Editing a nanobody against a deazaflavin-dependent oxidoreductase

A surface that mixes arginines with exposed nonpolar side chains poses a chemical problem: a binder has to cover the greasy parts without stranding charges away from water. This site, on a nitroreductase family deazaflavin-dependent oxidoreductase from the Terrabacteria group, spreads that mixture over strands, loops and helices.

Target sequence: MDRSVADALHRSQVIDLTTTGRRTGEPRRVEIFLHELDGQLFISGMPSPRKRAWLRNVEADPHVVVHLKGGVQADVAALARAVDDPQERRPLIEAAAARWGRTDVDLMMEQSPLIVLAPAG

Starting nanobody: QVQLVESGGGMVQPGGSLRLSCAASGFTFSDYDMSWVRRAPGKGPEWVSDIDSEEGNTYYADSVKGRFTISRDNAKNTLYLQMNSLKPEDTALYYCVKELTFPPRGSSSWGQGTQVTVSS

A model of the two together, with the target as the first chain:
Amino acid sequence: MDRSVADALHRSQVIDLTTTGRRTGEPRRVEIFLHELDGQLFISGMPSPRKRAWLRNVEADPHVVVHLKGGVQADVAALARAVDDPQERRPLIEAAAARWGRTDVDLMMEQSPLIVLAPAG
Amino acid sequence: QVQLVESGGGMVQPGGSLRLSCAASGFTFSDYDMSWVRRAPGKGPEWVSDIDSEEGNTYYADSVKGRFTISRDNAKNTLYLQMNSLKPEDTALYYCVKELTFPPRGSSSWGQGTQVTVSS
């Protein structure tokens, strides 16, 4: 992976994420916020009791594409992993809540989606 | 490009009913989960309801369960929210959302919203 792309990837920013539709096998692209904390890339969202389609897709097929669309434009292959363990979830959920000025951290722990991303290359 | 246009808001008394609509264009509507999200004055966004694209299953926040009904008409590219037994705490700007996301500013999937006001 190009160093300028690697540097751009490790920033909290709006991206598109492409997952593989778990029933159709077709690419599914969604605009979403990529978080960066101490080198860890992750994606979360507002709390909801329904599991998101993109999360269900990641659980079925962890291969995703991160589409950088800011100053550096690039498509980056990555592996995604859903984070279910509360001890692993909490620091990432707290970081997302702080960035967005949310105080409902306990609800986010229960009901927010959370995946971590490892770039390929 | 994706467009979502909410309508059907208004002022009602407690116990009243409203039906919200969301006209969607710029994407294959039937392929996507759809959501309603609301923002009360001075508060952050709160998820209200989802309808998935695959099984048509519906999901509701505890605060609206039993009173609100989400539905979709894929032939008309339209999402609905039937709101019954409205309460003052339902007062908010209601948004139609394509695939629930959490960007700090509105994503291209969010519409302008439609205002619901419940007061005596």
């Amino acid at each position: 992976m190009d160093r300028s792309v690697a540097d751009a990837l490790h920033r909290s920013q709006v991206i598109d994420l492409t997952t593989t539709g778990r029933r159709t096998g077709e690419p599914r692209r969604v605009e979403i916020f990529l978080h960066e904390l101490d080198g860890q890339l992750f994606i979360s969202g507002m709390p909801s009791p329904r599991k998101r389609a993109w999360l269900r897709n990641v659980e079925a097929d962890p291969h995703v594409v991160v589409h950088l669309k800011g100053g550096v434009q690039a498509d980056v292959a990555a592996l995604a992993r859903a984070v279910d363990d509360p001890q692993e979830r909490r620091p990432l959920i707290e970081a997302a809540a702080a960035r967005w000025g949310r105080t409902d951290v306990d609800l986010m722990m229960e009901q927010s989606p959370l995946i971590v991303l490892a770039p390929a290359g | 490009q994706v467009q979502l246009v909410e309508s059907g808001g208004g002022m009602v008394q407690p116990g009243g009913s409203l039906r919200l609509s969301c006209a969607a264009s710029g994407f294959t509507f039937s392929d996507y989960d759809m959501s309603w999200v609301r923002r009360a004055p001075g508060k952050g966004p709160e998820w209200v309801s989802d309808i998935d694209s695959e099984e048509g299953n519906t999901y509701y926040a505890d605060s609206v369960k039993g009173r609100f009904t989400i539905s979709r008409d894929n032939a008309k590219n339209t999402l609905y929210l039937q709101m019954n037994s409205l309460k003052p705490e339902d007062t908010a700007l209601y948004y139609c959302v394509k695939e629930l996301t959490f960007p700090p500013r509105g994503s291209s999937s969010w519409g302008q919203g439609t205002q619901v006001t419940v007061s005596s």

All structures and outcomes here come from calculation, and none is measured. Numbering is sequential along each chain and follows no antibody scheme. Each step is compared with the parent sequence, the best design up to that point.

Step 1 makes D33Y in CDR1 and Y59E in CDR2, and predicted affinity stays about level. The binder's D33 forms salt bridges with target R50 and R56, whereas Y33 only rests against R50. The Y59 ring also lies on that arginine, which E59 hardly reaches. A new hydrogen bond from the binder's N57 backbone to target R50 may offset these losses. Neither edit is kept.

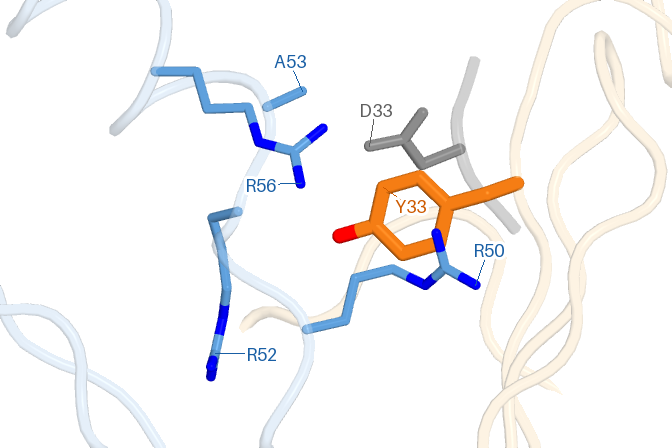
D33Y is shown with target R50, R52, A53 and R56, the old side chain in gray, the new one in orange and target residues in blue. These views use one predicted model apiece and draw its polar contacts as dashes; a bond that most other predictions lack is treated as absent in the text.

Step 2 pairs D33V with F102E in CDR3, a combination predicted to be harmless but no improvement. V33 gives up the aspartate's salt bridges, while binder D52 picks up target R50. E102 keeps the phenylalanine's contacts with target G45, M46 and W100, hydrogen bonds to the M46 backbone and forms a salt bridge with target R102. Gains and losses plausibly cancel, and the parent sequence stands.

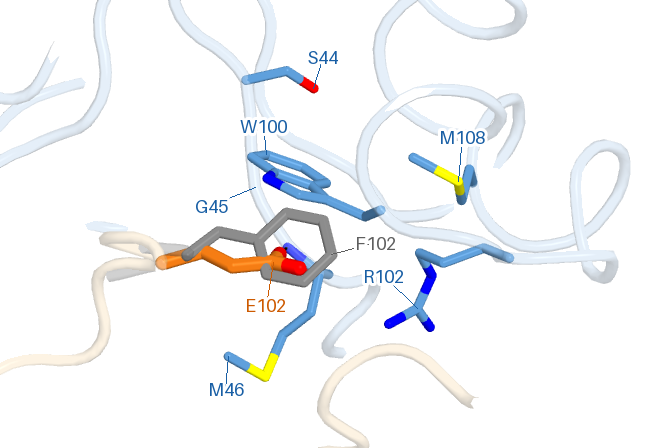
F102E is shown among target G45, M46, W100 and R102.

Step 3 tries D33E with E54Y in CDR2, and the calculation is indifferent to the pair. E33 retains a salt bridge with target R50. Y54 lies against target R23 but cannot reproduce the glutamate's salt bridges with R22 and R23. The contacts do not explain why this costs so little. Both edits are dropped.

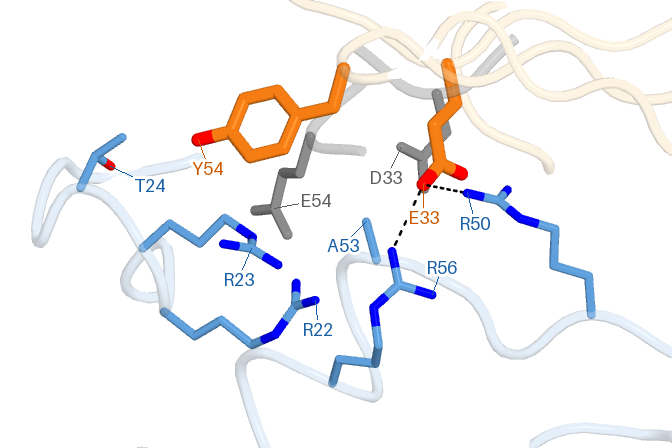
D33E and E54Y appear with target R22, R23, R50 and R56.

Step 4 introduces D31E in CDR1 and T101F in CDR3, which together are expected to enhance affinity greatly. Binder position 31 hydrogen bonds to target R28 through its backbone both before and after. T101 only grazes target V30, E31 and M46, whereas F101 settles on the target strand at E31, I32 and F33. Burial of this partly nonpolar surface is the likelier cause, although the step does not separate the edits. Both enter the parent sequence.

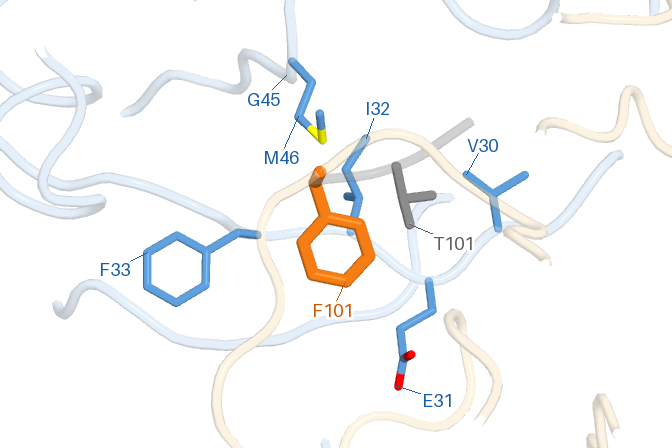
T101F is shown beside target V30, E31, I32, F33 and M46.

In step 5, with D33N and E54D, predicted affinity falls sharply. Neutral N33 loses the salt bridge with target R50, and the shorter D54 loses those with target R22 and R23. The binder's hydrogen bonds to target R28 and W54 also go, though its D52 takes up R50. Weakening two charged patches at once may be the trouble, since earlier pairs of edits tolerate the loss of either acid. The parent sequence is unchanged.

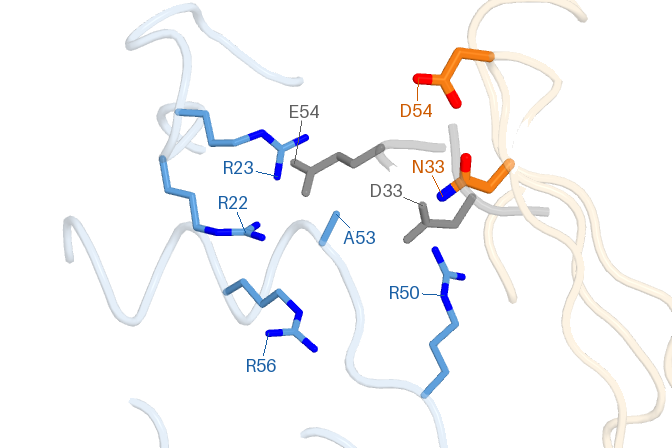
D33N and E54D are drawn with target R22, R23, R50 and R56.

Step 6, the single CDR2 edit E55D, is strongly disfavored by the calculation. E55 forms a salt bridge with target R23, while D55 makes no lasting contact. The charge is the same, so the loss probably comes from reach: aspartate is one methylene shorter. Glutamate stays.

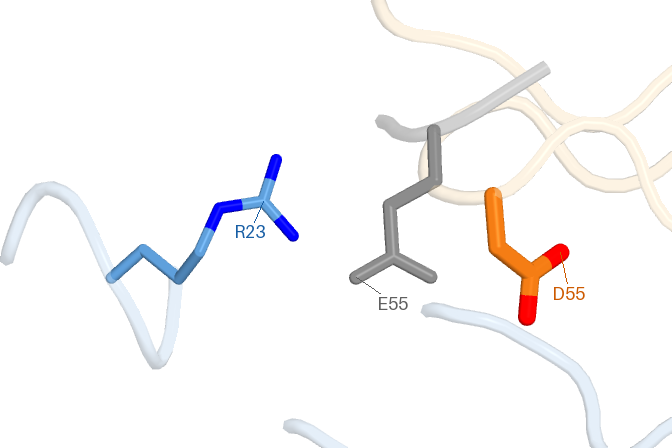
E55D is shown with target R23.

Step 7 makes F101V and is computed to be unfavorable. The ring spans target E31, I32 and F33, but valine covers only I32, and binder E99 loses its hydrogen bond to target W54. Nonpolar character alone appears insufficient here, which supports a role for the large ring in step 4. F101 remains.

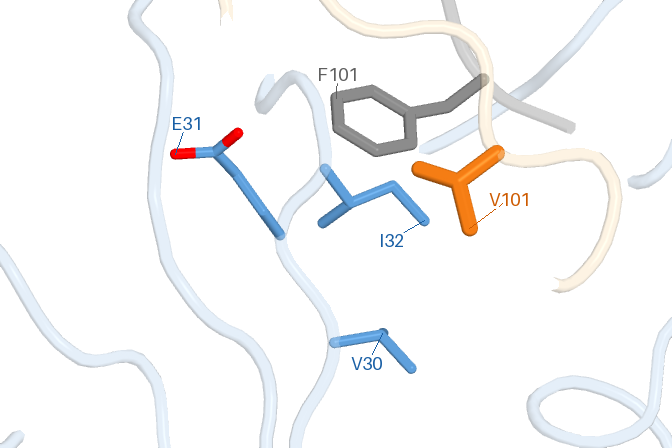
F101V appears with target V30, E31 and I32, with the old binder superimposed on the new pose.

Step 8 is F102Y, which is predicted to be helpful. In the current parent sequence, F102 leans only on target W100. Y102 also meets target G45, M46 and R102, and hydrogen bonds to that arginine. Nearby, binder F101 gains target V14, although some polar contacts elsewhere lapse, including the salt bridge from binder E54 to target R22. The hydroxyl plausibly anchors the ring at the polar edge of a nonpolar patch. The edit is carried forward.

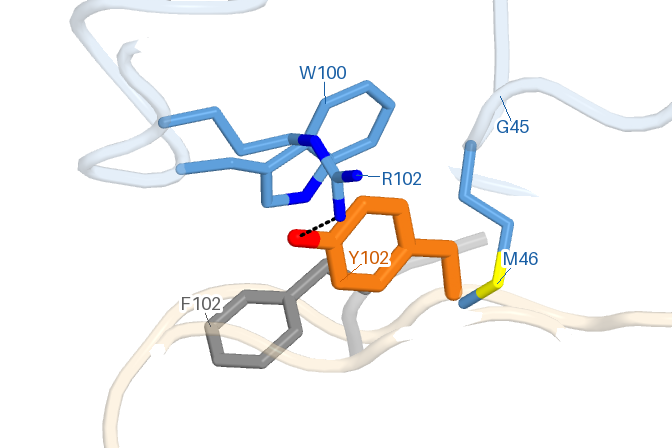
F102Y is drawn among target G45, M46, W100 and R102.

Step 9 combines E99D and G106E in CDR3, and predicted affinity rises. D99 touches target V30 as the glutamate does, and E106 brushes target V14 and F33, where glycine has no stable contact. Binder P103 exchanges a backbone hydrogen bond to target W100 for packing against F33 and W100, and binder E55 regains its salt bridge with target R23. The benefit may be an indirect adjustment of the loop and cannot be assigned to either edit. Both are kept.

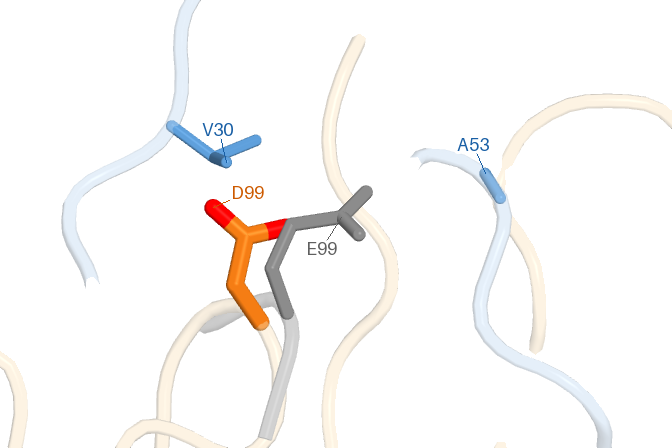
E99D is shown with target V30 and A53.

Step 10 places S53Y and Y59W in CDR2 and is expected to leave affinity about the same. Y53 reaches target R28, which serine does not, and W59 adds target P49 to the tyrosine's contact with R50. The added contact brings no clear predicted gain, for reasons the structure leaves open. Neither edit is adopted.

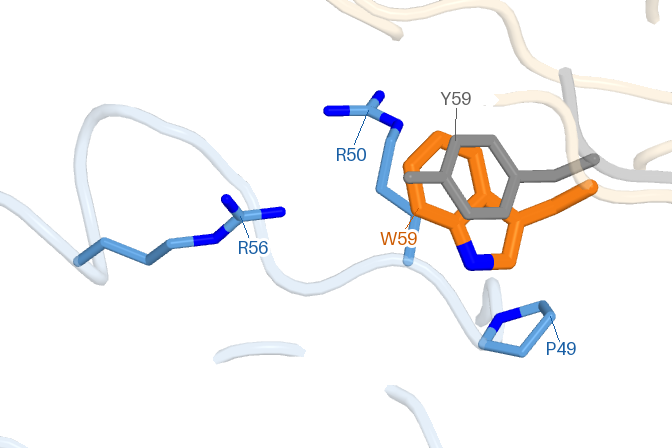
Y59W appears beside target P49, R50 and R56.

Step 11, E54S together with P103L in CDR3, is predicted to be very harmful. S54 loses the salt bridges with target R22 and R23. L103 lies on target V14, E31 and I32 instead of the proline's partners F33 and W100, and the neighboring binder Y102 loses its hydrogen bond to target R102. Because E54Y is tolerated in step 3, disturbance of CDR3 may contribute, but the effects are not separated. The parent sequence holds.

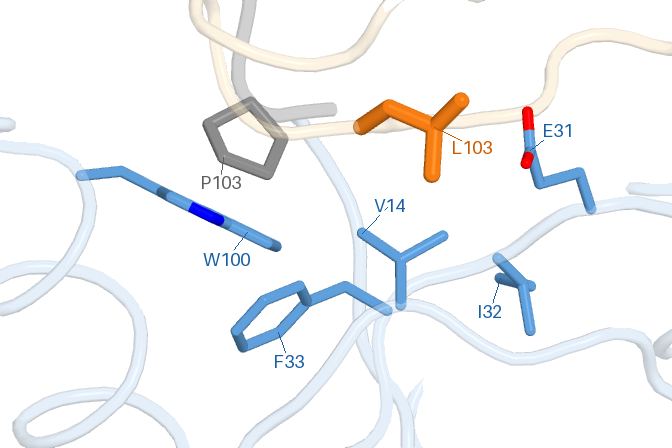
P103L is shown with target V14, E31, I32, F33 and W100.

Step 12 makes L100V and E106P in CDR3, which are expected to reduce affinity substantially. L100 touches target M46 and R52, while the shorter valine keeps only R52. P106 loses the glutamate's light contacts. The binding pose shifts, with binder F101 leaving target V14 and binder P103 leaving target F33. Either lost reach or proline's constraint on the backbone could be responsible. Both edits are discarded.

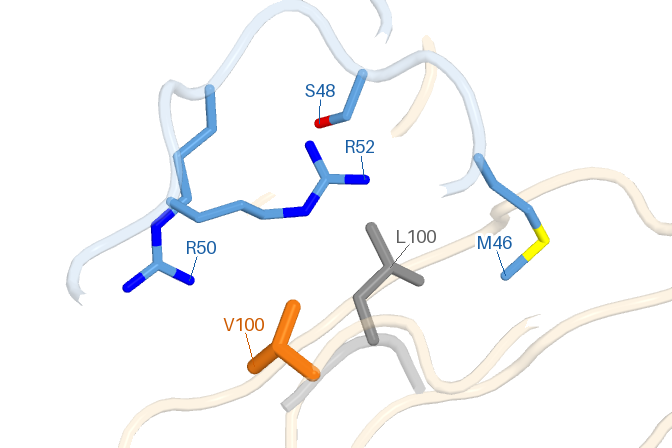
L100V is drawn with target M46, S48, R50 and R52.

With S107G and S109L in step 13, predicted affinity falls. Both CDR3 serines hydrogen bond to target E31, and neither replacement keeps a contact with the target. Contacts around binder positions 102 to 104 also rearrange. The small hydroxyl groups probably help satisfy the target's carboxylate, which glycine and leucine cannot do through a side chain. The serines stay.

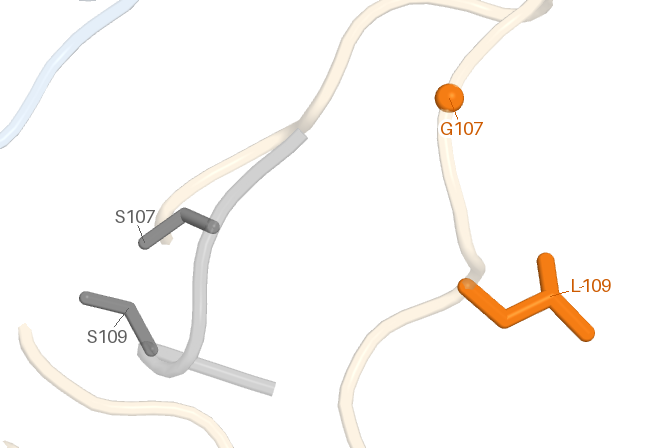
S107G and S109L are shown with the old binder superimposed on the new pose and no target residue near enough to draw.

Step 14, Y102F, is computed to be strongly unfavorable. Phenylalanine still sits on target M46 and W100 but loses both the packing and the hydrogen bond with target R102. Only the hydroxyl is removed, so this reversal supports the reading of step 8. Tyrosine is retained.

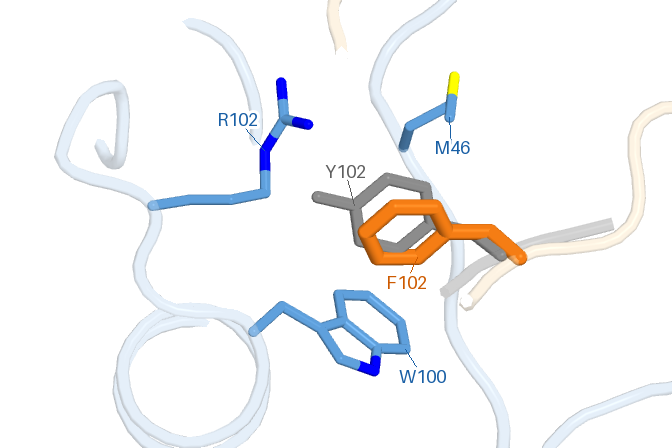
Y102F appears with target M46, W100 and R102.

Step 15 joins D50N in CDR2 with Y102W, and the calculation heavily disfavors the pair. The binder's D50 hydrogen bonds to target S48 and forms a salt bridge with target R50, while N50 only skims the arginine, which binder D52 takes up. W102 keeps target M46 but loses W100 and R102, and binder P103 comes away from its partners too. Lost charge and an oversized ring are both plausible causes. Neither edit is kept.

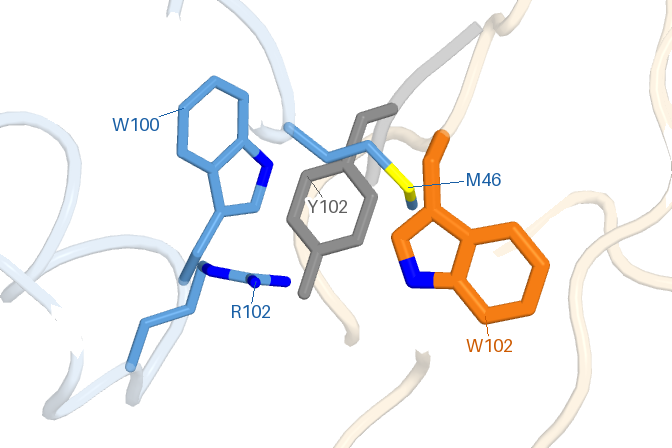
Y102W is drawn with target M46, W100 and R102.

The best design overall is the parent sequence from step 9, carrying D31E, E99D, T101F, F102Y and G106E. Its predicted affinity is far above that of the start, and its interface is modelled with confidence.

Final nanobody: QVQLVESGGGMVQPGGSLRLSCAASGFTFSEYDMSWVRRAPGKGPEWVSDIDSEEGNTYYADSVKGRFTISRDNAKNTLYLQMNSLKPEDTALYYCVKDLFYPPRESSSWGQGTQVTVSS

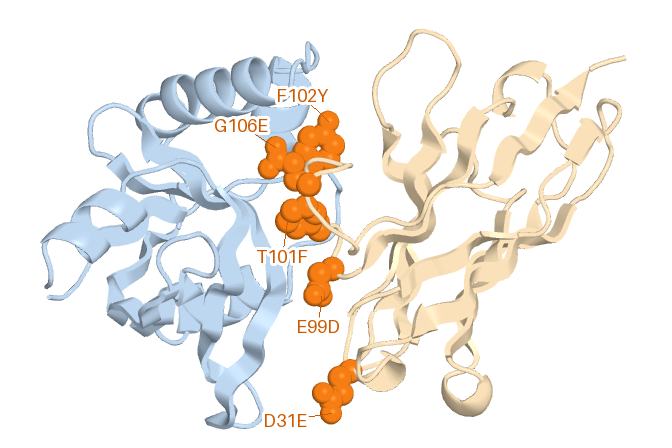
The final complex is shown with the target in pale blue, the binder in pale orange and side chains that differ from the start as orange spheres.

Against this target, the predictions favor a CDR3 with a broad nonpolar ring at 101, lying over target V14, E31 and I32, and a tyrosine at 102 that covers target M46 and W100 while hydrogen bonding to R102. They also favor keeping binder L100 and P103 on either side, and serines 107 and 109 facing target E31, although the evidence for these comes from paired edits.

Around that core, the predictions favor acids that reach the target's arginines: most clearly binder E55 for target R23 and, less certainly, binder E54 for R22 and R23 and binder D33 and D50 for target R50. Extra aromatic bulk at binder 53 and 59 offers no clear computed benefit. The changes to avoid are shortening the acid at 55, shrinking the ring at 101, removing the hydroxyl at 102, and combinations that strip several polar contacts or displace CDR3.